Engineer: The target is a Rieske (2Fe-2S) domain-containing protein.

Target sequence: MTSQHQPDDMTKQVQVAPAGELPPGQRKLVFVDGRSIVLFNIDGALHAIDNSCPHNGASLANGRLEGSILQCPAHGLRFDLAKSCEPGSASLCLRRFQLREEEGSLMLLVESSTAP

Starting minibinder: GLRKKFLNLVEEAIEKVKDEDEKKYLKKTKKDIKNISEEDIEIFYKNFIQTFAGQFTKFSEEDRKLLEKDPEKFFKKIVKKYLN

Folding the sequences together gives this model.
């Protein structure tokens, strides 16, 4: 018996790239539902974030990455991709997405909550 | 220098790209270049080449080596291949 309820209404999977296009140490920009989303492979750990910096909308895709710490190119704001929103800094947080490898493809999970 | 090269490459891509989402990203990148410090401009340039050009081709080992050695030549190769 397959589930037909909330999980399907709340989340959809979008195939965004072949897995071989994001090897360790690389990043990749994809466009999904009118959003630009940047993908990172940091030592085998997959991350996906909205490309738009929450501070001023600058592109995060080109930012310096030191370990898991991403630096916004416009104002140098730093975001730790390995951690949730940091207390004690500005209340700005990256918008994140789940990224999985399934059958040789990268699958992005996007919230489809109330949005059509 | 490199900032000028970066701007020129982004402007060339804006003129050739047909996808509105990609064009919007490139225009945002053009604006961002003004704010990048001189000490960071080289790494941001390489990151732009990787993220944007990677949309058009697979990164073979030859491409990765070229990107490390000569990012401008890599970018022009990819743009020429994709947008011709």
């Amino acid at each position: 018996m397959t589930s037909q309820h909330q999980p399907d209404d709340m989340t959809k999977q979008v195939q965004v790239a072949p897995a071989g296009e994001l090897p360790p140490g690389q990043r990749k920009l994809v466009f999904v539902d009118g959003r630009s989303i940047v993908l990172f492979n940091i030592d085998g750990a997959l991350h996906a974030i909205d490309n738009s910096c929450p501070h001023n909308g600058a592109s995060l895709a080109n930012g310096r990455l030191e370990g898991s710490i991403l630096q916004c190119p416009a104002h140098g704001l730093r975001f730790d991709l390995a951690k949730s929103c940091e207390p004690g800094s500005a209340s700005l947080c990256l918008r994140r997405f789940q990224l999985r490898e399934e059958e040789g493809s990268l699958m992005l999970l996007v919230e489809s909550s109330t949005a059509p | 220098g490199l900032r000028k090269k970066f701007l020129n490459l982004v402007e060339e891509a804006i003129e050739k790209v047909k996808d509105e989402d990609e064009k919007k990203y490139l225009k945002k990148t053009k604006k961002d270049i003004k704010n990048i410090s001189e000490e960071d401009i080289e790494i941001f340039y390489k990151n732009f080449i990787q993220t944007f050009a990677g949309q058009f081709t697979k990164f073979s080992e030859e491409d990765r080596k070229l990107l490390e050695k000569d990012p401008e030549k890599f970018f022009k190769k990819i743009v020429k291949k994709y947008l011709n």

Analyst: All structures and effects on binding here are computed from a model's assessment of the interface, not measured.

Engineer: The first candidate makes the binder mutations Asp40→Glu, Phe44→Met and Asn47→Thr. What happens?

Analyst: In helix 3, Asp40 forms a salt bridge with target Arg64, and Phe44 lies against target Asn62, Gly63, Arg64 and Pro73. Asn47 touches target Arg27 and hydrogen-bonds to the backbone of Asn62 and Gly63. Predicted affinity is about the same, so the parent sequence stays. Glu40 keeps the salt bridge, while Met44 and Thr47 touch only target Asn62. The contacts don't explain why those losses are tolerated.

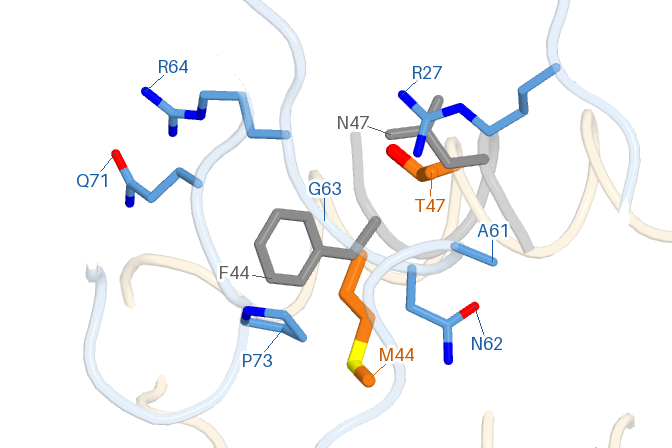
Binder Asn47→Thr and Phe44→Met, with old side chains gray, new ones orange, and target residues including Asn62, Gly63 and Pro73 blue. Only one of the repeated predictions is pictured each time, with dashes for its possible hydrogen bonds; a bond that most other predictions lack is treated as absent in the text.

Engineer: What about Tyr25→Leu in helix 2?

Analyst: Tyr25 rests against target Leu29, Phe31 and Ser59 and hydrogen-bonds to Asn62. Predicted affinity is far lower, and the binder cannot be placed reliably. Leucine probably cannot replace a ring that covers a hydrophobic patch while offering a polar tip.

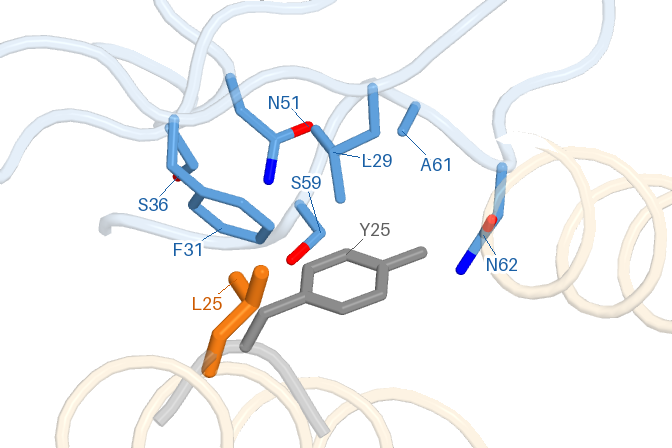
Tyr25→Leu laid onto the earlier pose, near target Leu29, Phe31, Ser59 and Asn62.

Engineer: And Asp40→Phe, Phe59→Ile and the binder's own Arg64→Met?

Analyst: Asp40 pairs with target Arg64, loop residue Phe59 has no steady partner, and binder Arg64 in helix 4 grazes target Gly20 and Pro23. Predicted affinity is higher, and all three enter the parent sequence. Phe40 meets target Gln71, while target Gln26 gains a backbone hydrogen bond from Ile59 and packing from Met64. Securing Gln26 may help, though this candidate isolates no single mutation.

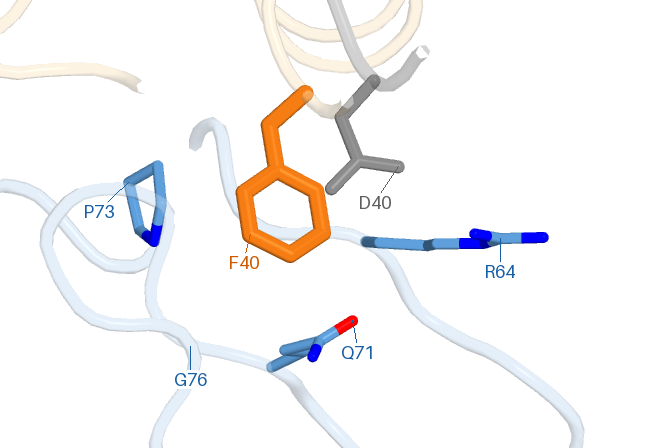
Asp40→Phe beside target Arg64, Gln71, Pro73 and Gly76.

Engineer: What does Ile59→Phe do alone?

Analyst: Ile59 bonds to target Gln26 through its backbone. Restoring phenylalanine gives much lower predicted affinity and no dependable pose. The side chain may matter by shaping the loop, at least in this background, since the starting design accommodates phenylalanine.

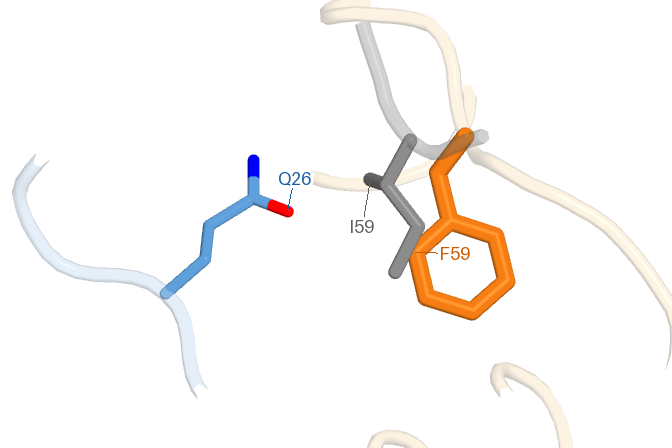
Ile59→Phe with target Gln26.

Engineer: How about Phe44→Tyr with Met64→Arg?

Analyst: Phe44 touches target Asn62 and Pro73, and Met64 touches target Gln26. The pair has lower predicted affinity and is dropped. Tyr44 keeps both ring contacts, but binder Arg64 finds no steady partner and Ile59 loses its hydrogen bond. The losses at Gln26 are a plausible cause.

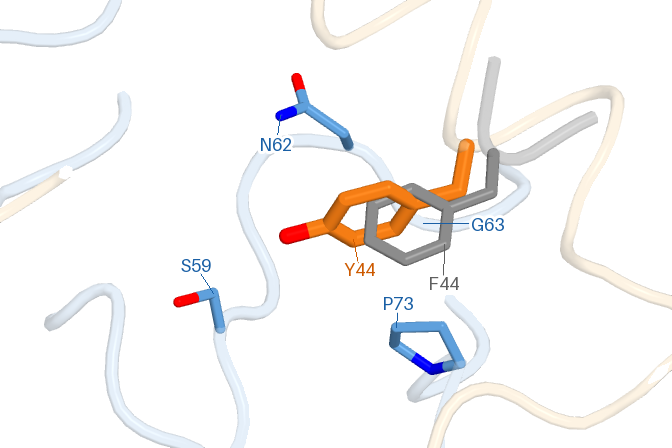
Phe44→Tyr among target Ser59, Asn62, Gly63 and Pro73.

Engineer: What comes of Thr51→Ile?

Analyst: Thr51, in helix 3, contacts target Leu29. With isoleucine, predicted affinity is higher, and the mutation is kept. Ile51 reaches target Arg27 and Ala61 as well as Leu29, suggesting that a larger, nonpolar side chain fills this patch better.

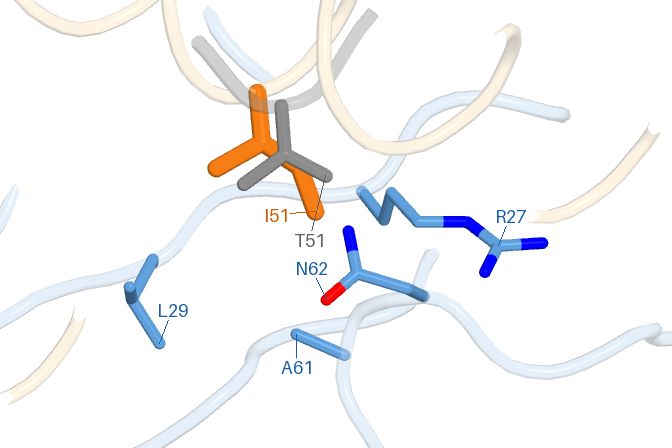
Thr51→Ile near target Arg27, Leu29, Ala61 and Asn62.

Engineer: And Met64→Arg by itself?

Analyst: Met64 leans on target Gln26. Predicted affinity comes out far lower, so methionine stays. Arginine makes no lasting contact, and the hydrogen bonds from Ile59 to target Gln26 and from Gln50 to the backbone of target Arg27 disappear. Uncharged methionine probably helps seat this whole edge.

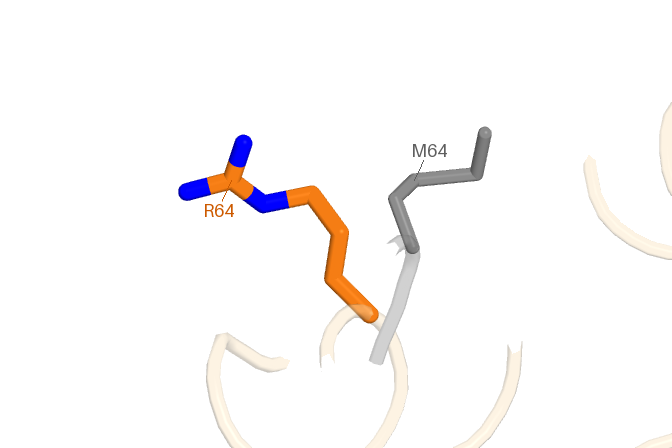
Met64→Arg with the old binder laid onto the new pose and no target residue near enough to draw.

Engineer: What if Phe44→Tyr comes with Gln55→Ile?

Analyst: Here Phe44 touches only target Asn62, and Gln55 in helix 3 hydrogen-bonds to the backbone of target Leu29. Predicted affinity is higher, and both carry forward. Tyr44 spans target Asn62 and Pro73, Ile55 has no steady contact, and Ile51 adds target Lys28. Better seating of the helix may outweigh the lost bond, but the credit cannot be divided.

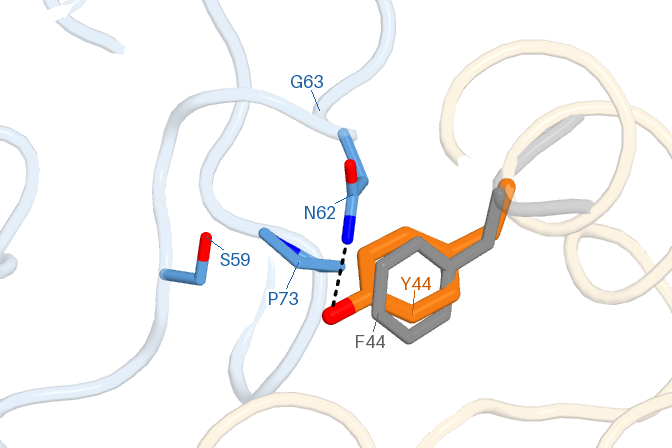
Phe44→Tyr with target Ser59, Asn62, Gly63 and Pro73.

Engineer: How does Met64→Arg fare in this parent sequence?

Analyst: Met64 still sits against target Gln26. Once again, predicted affinity is far lower. Arginine has no stable partner, and binder Asn47, Gln50 and Lys58 lose contacts with target Arg27 or Glu21. Gln50 gains a hydrogen bond to target Gln26, which apparently cannot replace methionine's packing.

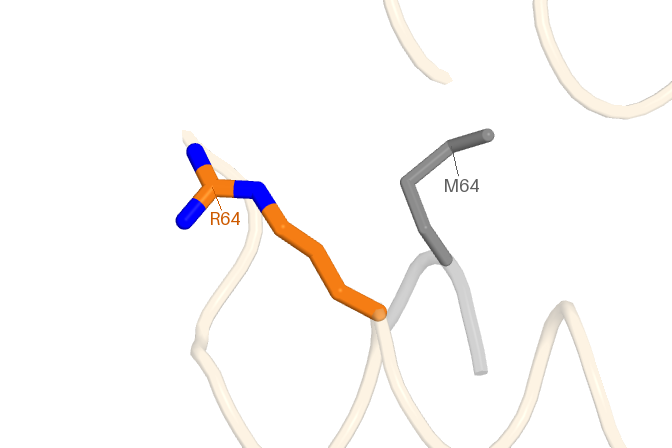
Met64→Arg, with the old binder overlaid on the new pose and no target residue within drawing range.

Engineer: What about Glu22→Met in helix 2?

Analyst: Glu22 lies against target Phe31. This candidate has lower predicted affinity and is set aside. Met22 touches the same ring, which should suit its chemistry, but binder contacts with target Gln26 and Arg27 are lost elsewhere. A small shift of the binder may be responsible.

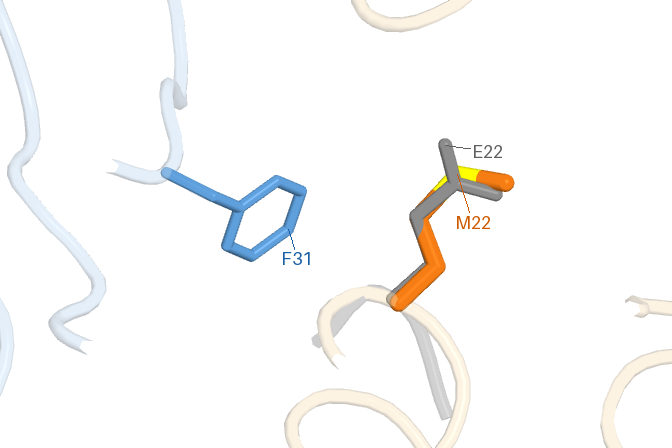
Glu22→Met beside target Phe31.

Engineer: And Phe40→Asp together with Met64→Arg?

Analyst: Phe40 now rests on target Arg64, and Met64 on target Gln26. Predicted affinity is lower, so neither is kept. Asp40 makes a salt bridge with target Arg64 and a hydrogen bond to Gln71, but binder positions 59 and 64 both release target Gln26. That loss may outweigh the polar gains.

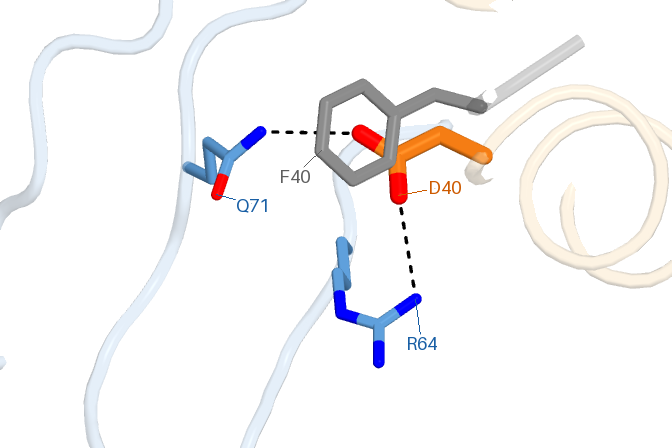
Phe40→Asp near target Arg64 and Gln71.

Engineer: What do Tyr44→Ser and Ile51→Tyr do?

Analyst: Tyr44 covers target Asn62 and Pro73, while Ile51 nestles among target Arg27, Lys28, Leu29 and Ala61. Predicted affinity is much lower, with no trustworthy pose. Serine may leave a gap and tyrosine may crowd its patch, and either could be responsible.

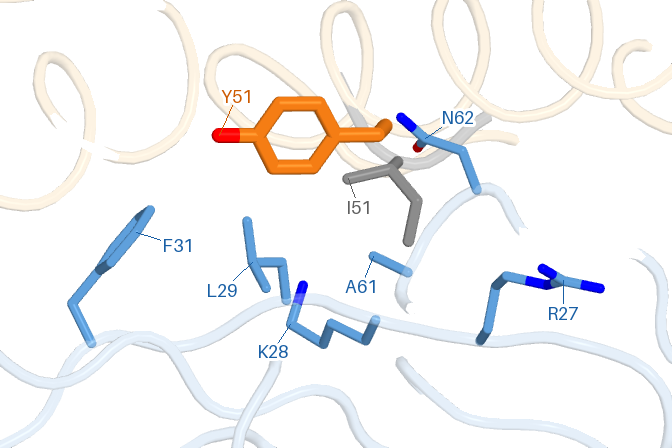
Ile51→Tyr laid onto the earlier pose, near target Arg27, Lys28, Leu29 and Ala61.

Engineer: How about Asn35→Arg, Tyr44→Leu and Lys58→Gln?

Analyst: Asn35 in helix 2 brushes target Pro73 and Ala74, Tyr44 contacts target Asn62 and Pro73, and loop residue Lys58 meets target Glu21. The result is far lower predicted affinity and an uncertain placement. Removing the ring, or the positive charge near Glu21, could contribute, as could the bulkier Arg35.

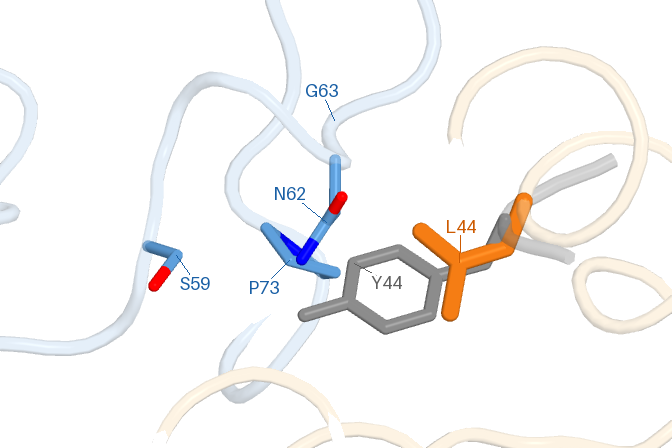
Tyr44→Leu among target Ser59, Asn62, Gly63 and Pro73.

Engineer: And Asn35→Ile with Asn47→Leu?

Analyst: Asn35 only skims target Pro73 and Ala74, whereas Asn47 bonds to the backbone of target Asn62 and Gly63. Predicted affinity is far lower. Ile35 has no steady contact, and Leu47 touches target Arg27, Asn62 and Gly63 without hydrogen bonding. Covering polar backbone with a nonpolar side chain may be costly. Lost bonds alone seem insufficient, since the earlier Thr47 candidate also lacks them and holds level.

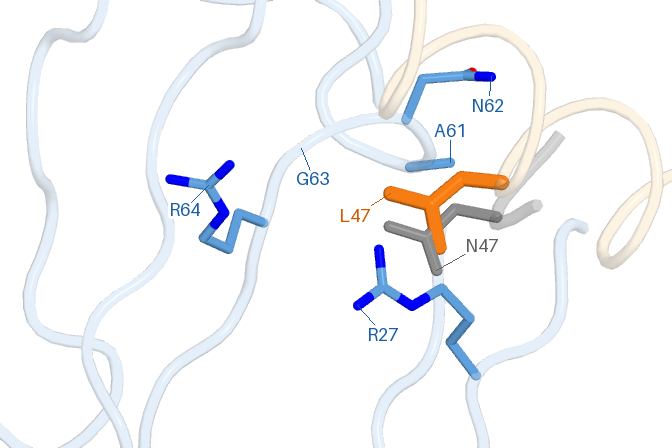
Asn47→Leu near target Arg27, Asn62 and Gly63.

Engineer: What happens with Glu22→Pro, Tyr44→Glu and Phe48→Leu?

Analyst: Glu22 touches target Phe31, Tyr44 lies on target Asn62 and Pro73, and Phe48 in helix 3 just reaches Asn62. Predicted affinity is much lower, and no clear pose emerges. Proline may disturb helix 2 while helix 3 loses two rings, but these effects cannot be separated.

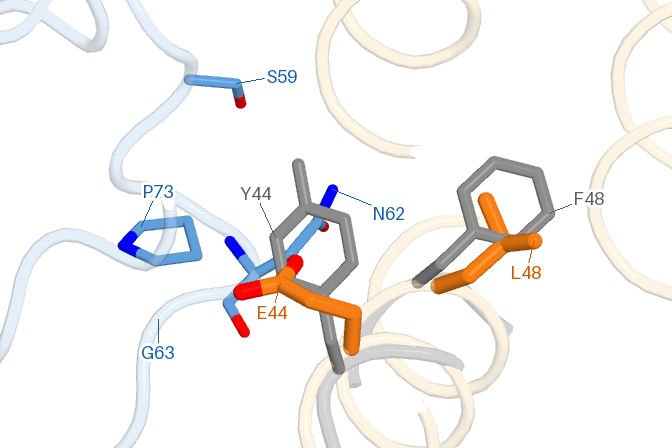
Tyr44→Glu and Phe48→Leu laid onto the earlier pose, with target Ser59, Asn62, Gly63 and Pro73.

Engineer: What does Phe40→Asp do alone?

Analyst: Phe40 lies against target Arg64. Aspartate gives lower predicted affinity, leaving the parent sequence unchanged. It forms the salt bridge and a hydrogen bond to target Gln71, yet Ile59 and Met64 lose target Gln26. The binder may be tilting away from that edge.

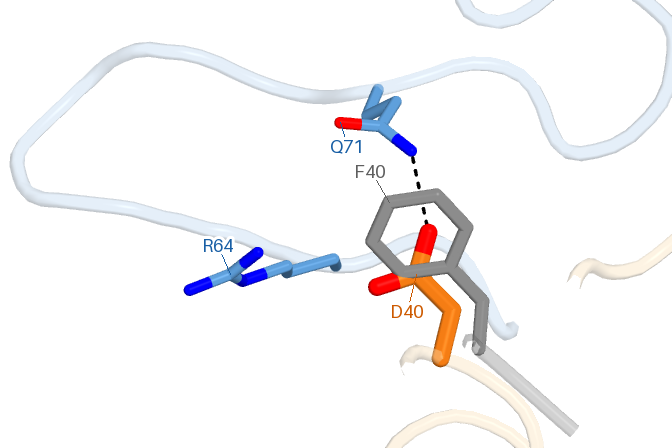
Phe40→Asp with target Arg64 and Gln71.

Engineer: And Glu22→Met combined with Phe40→Asp?

Analyst: Glu22 contacts target Phe31, and Phe40 contacts target Arg64. Predicted affinity is higher, although it is lower with either mutation alone, and both are kept. Met22 stays on Phe31, Asp40 makes the salt bridge, and binder Lys28 gains target Ser52, Gly57 and Ala58. This time both contacts with target Gln26 survive, so the pair may permit a fit that neither allows separately.

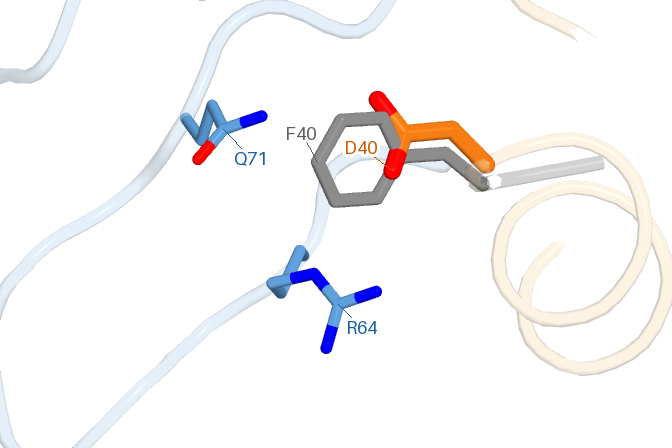
Phe40→Asp beside target Arg64 and Gln71.

Engineer: Which design is best overall?

Analyst: That candidate, with a confidently modelled interface and far higher predicted affinity than the start. It carries Glu22→Met, Phe44→Tyr, Thr51→Ile, Gln55→Ile, Phe59→Ile and Arg64→Met, with position 40 back to aspartate.

Final sequence: GLRKKFLNLVEEAIEKVKDEDMKKYLKKTKKDIKNISEEDIEIYYKNFIQIFAGIFTKISEEDMKLLEKDPEKFFKKIVKKYLN

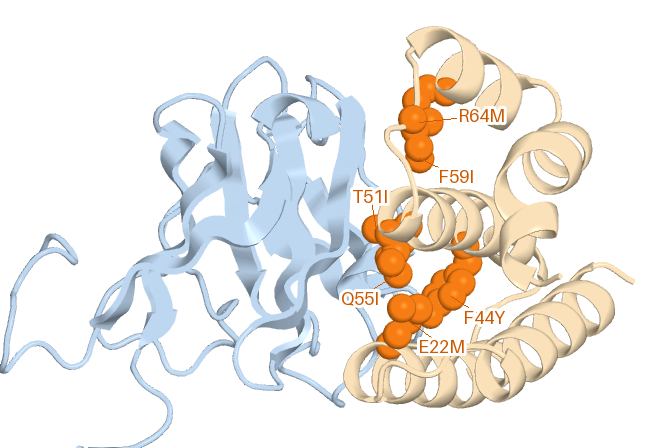
The whole final complex, with the target pale blue, the binder pale orange and side chains that differ from the start as orange spheres.

Engineer: What does this target want from a binder?

Analyst: The predictions favor aromatic Tyr25 over target Leu29 and Phe31, a ring at binder position 44 against target Asn62 and Pro73, and a medium-sized hydrophobic residue at 51 beside target Leu29 and Ala61. Binder Lys28, Asp32 and Asn47 supply polar groups for the target's backbone. Nonpolar Ile59 and Met64 are favored near target Gln26, and Asp40 opposite target Arg64 is preferred to phenylalanine only alongside Met22.

On the binder, they argue against leucine at 25 and against restoring phenylalanine at 59 or arginine at 64. Less certainly, because the mutations come in groups, they disfavor serine, leucine or glutamate at 44, leucine at 47, tyrosine at 51 and proline at 22. They favor combinations that add contacts while keeping hold of target Gln26.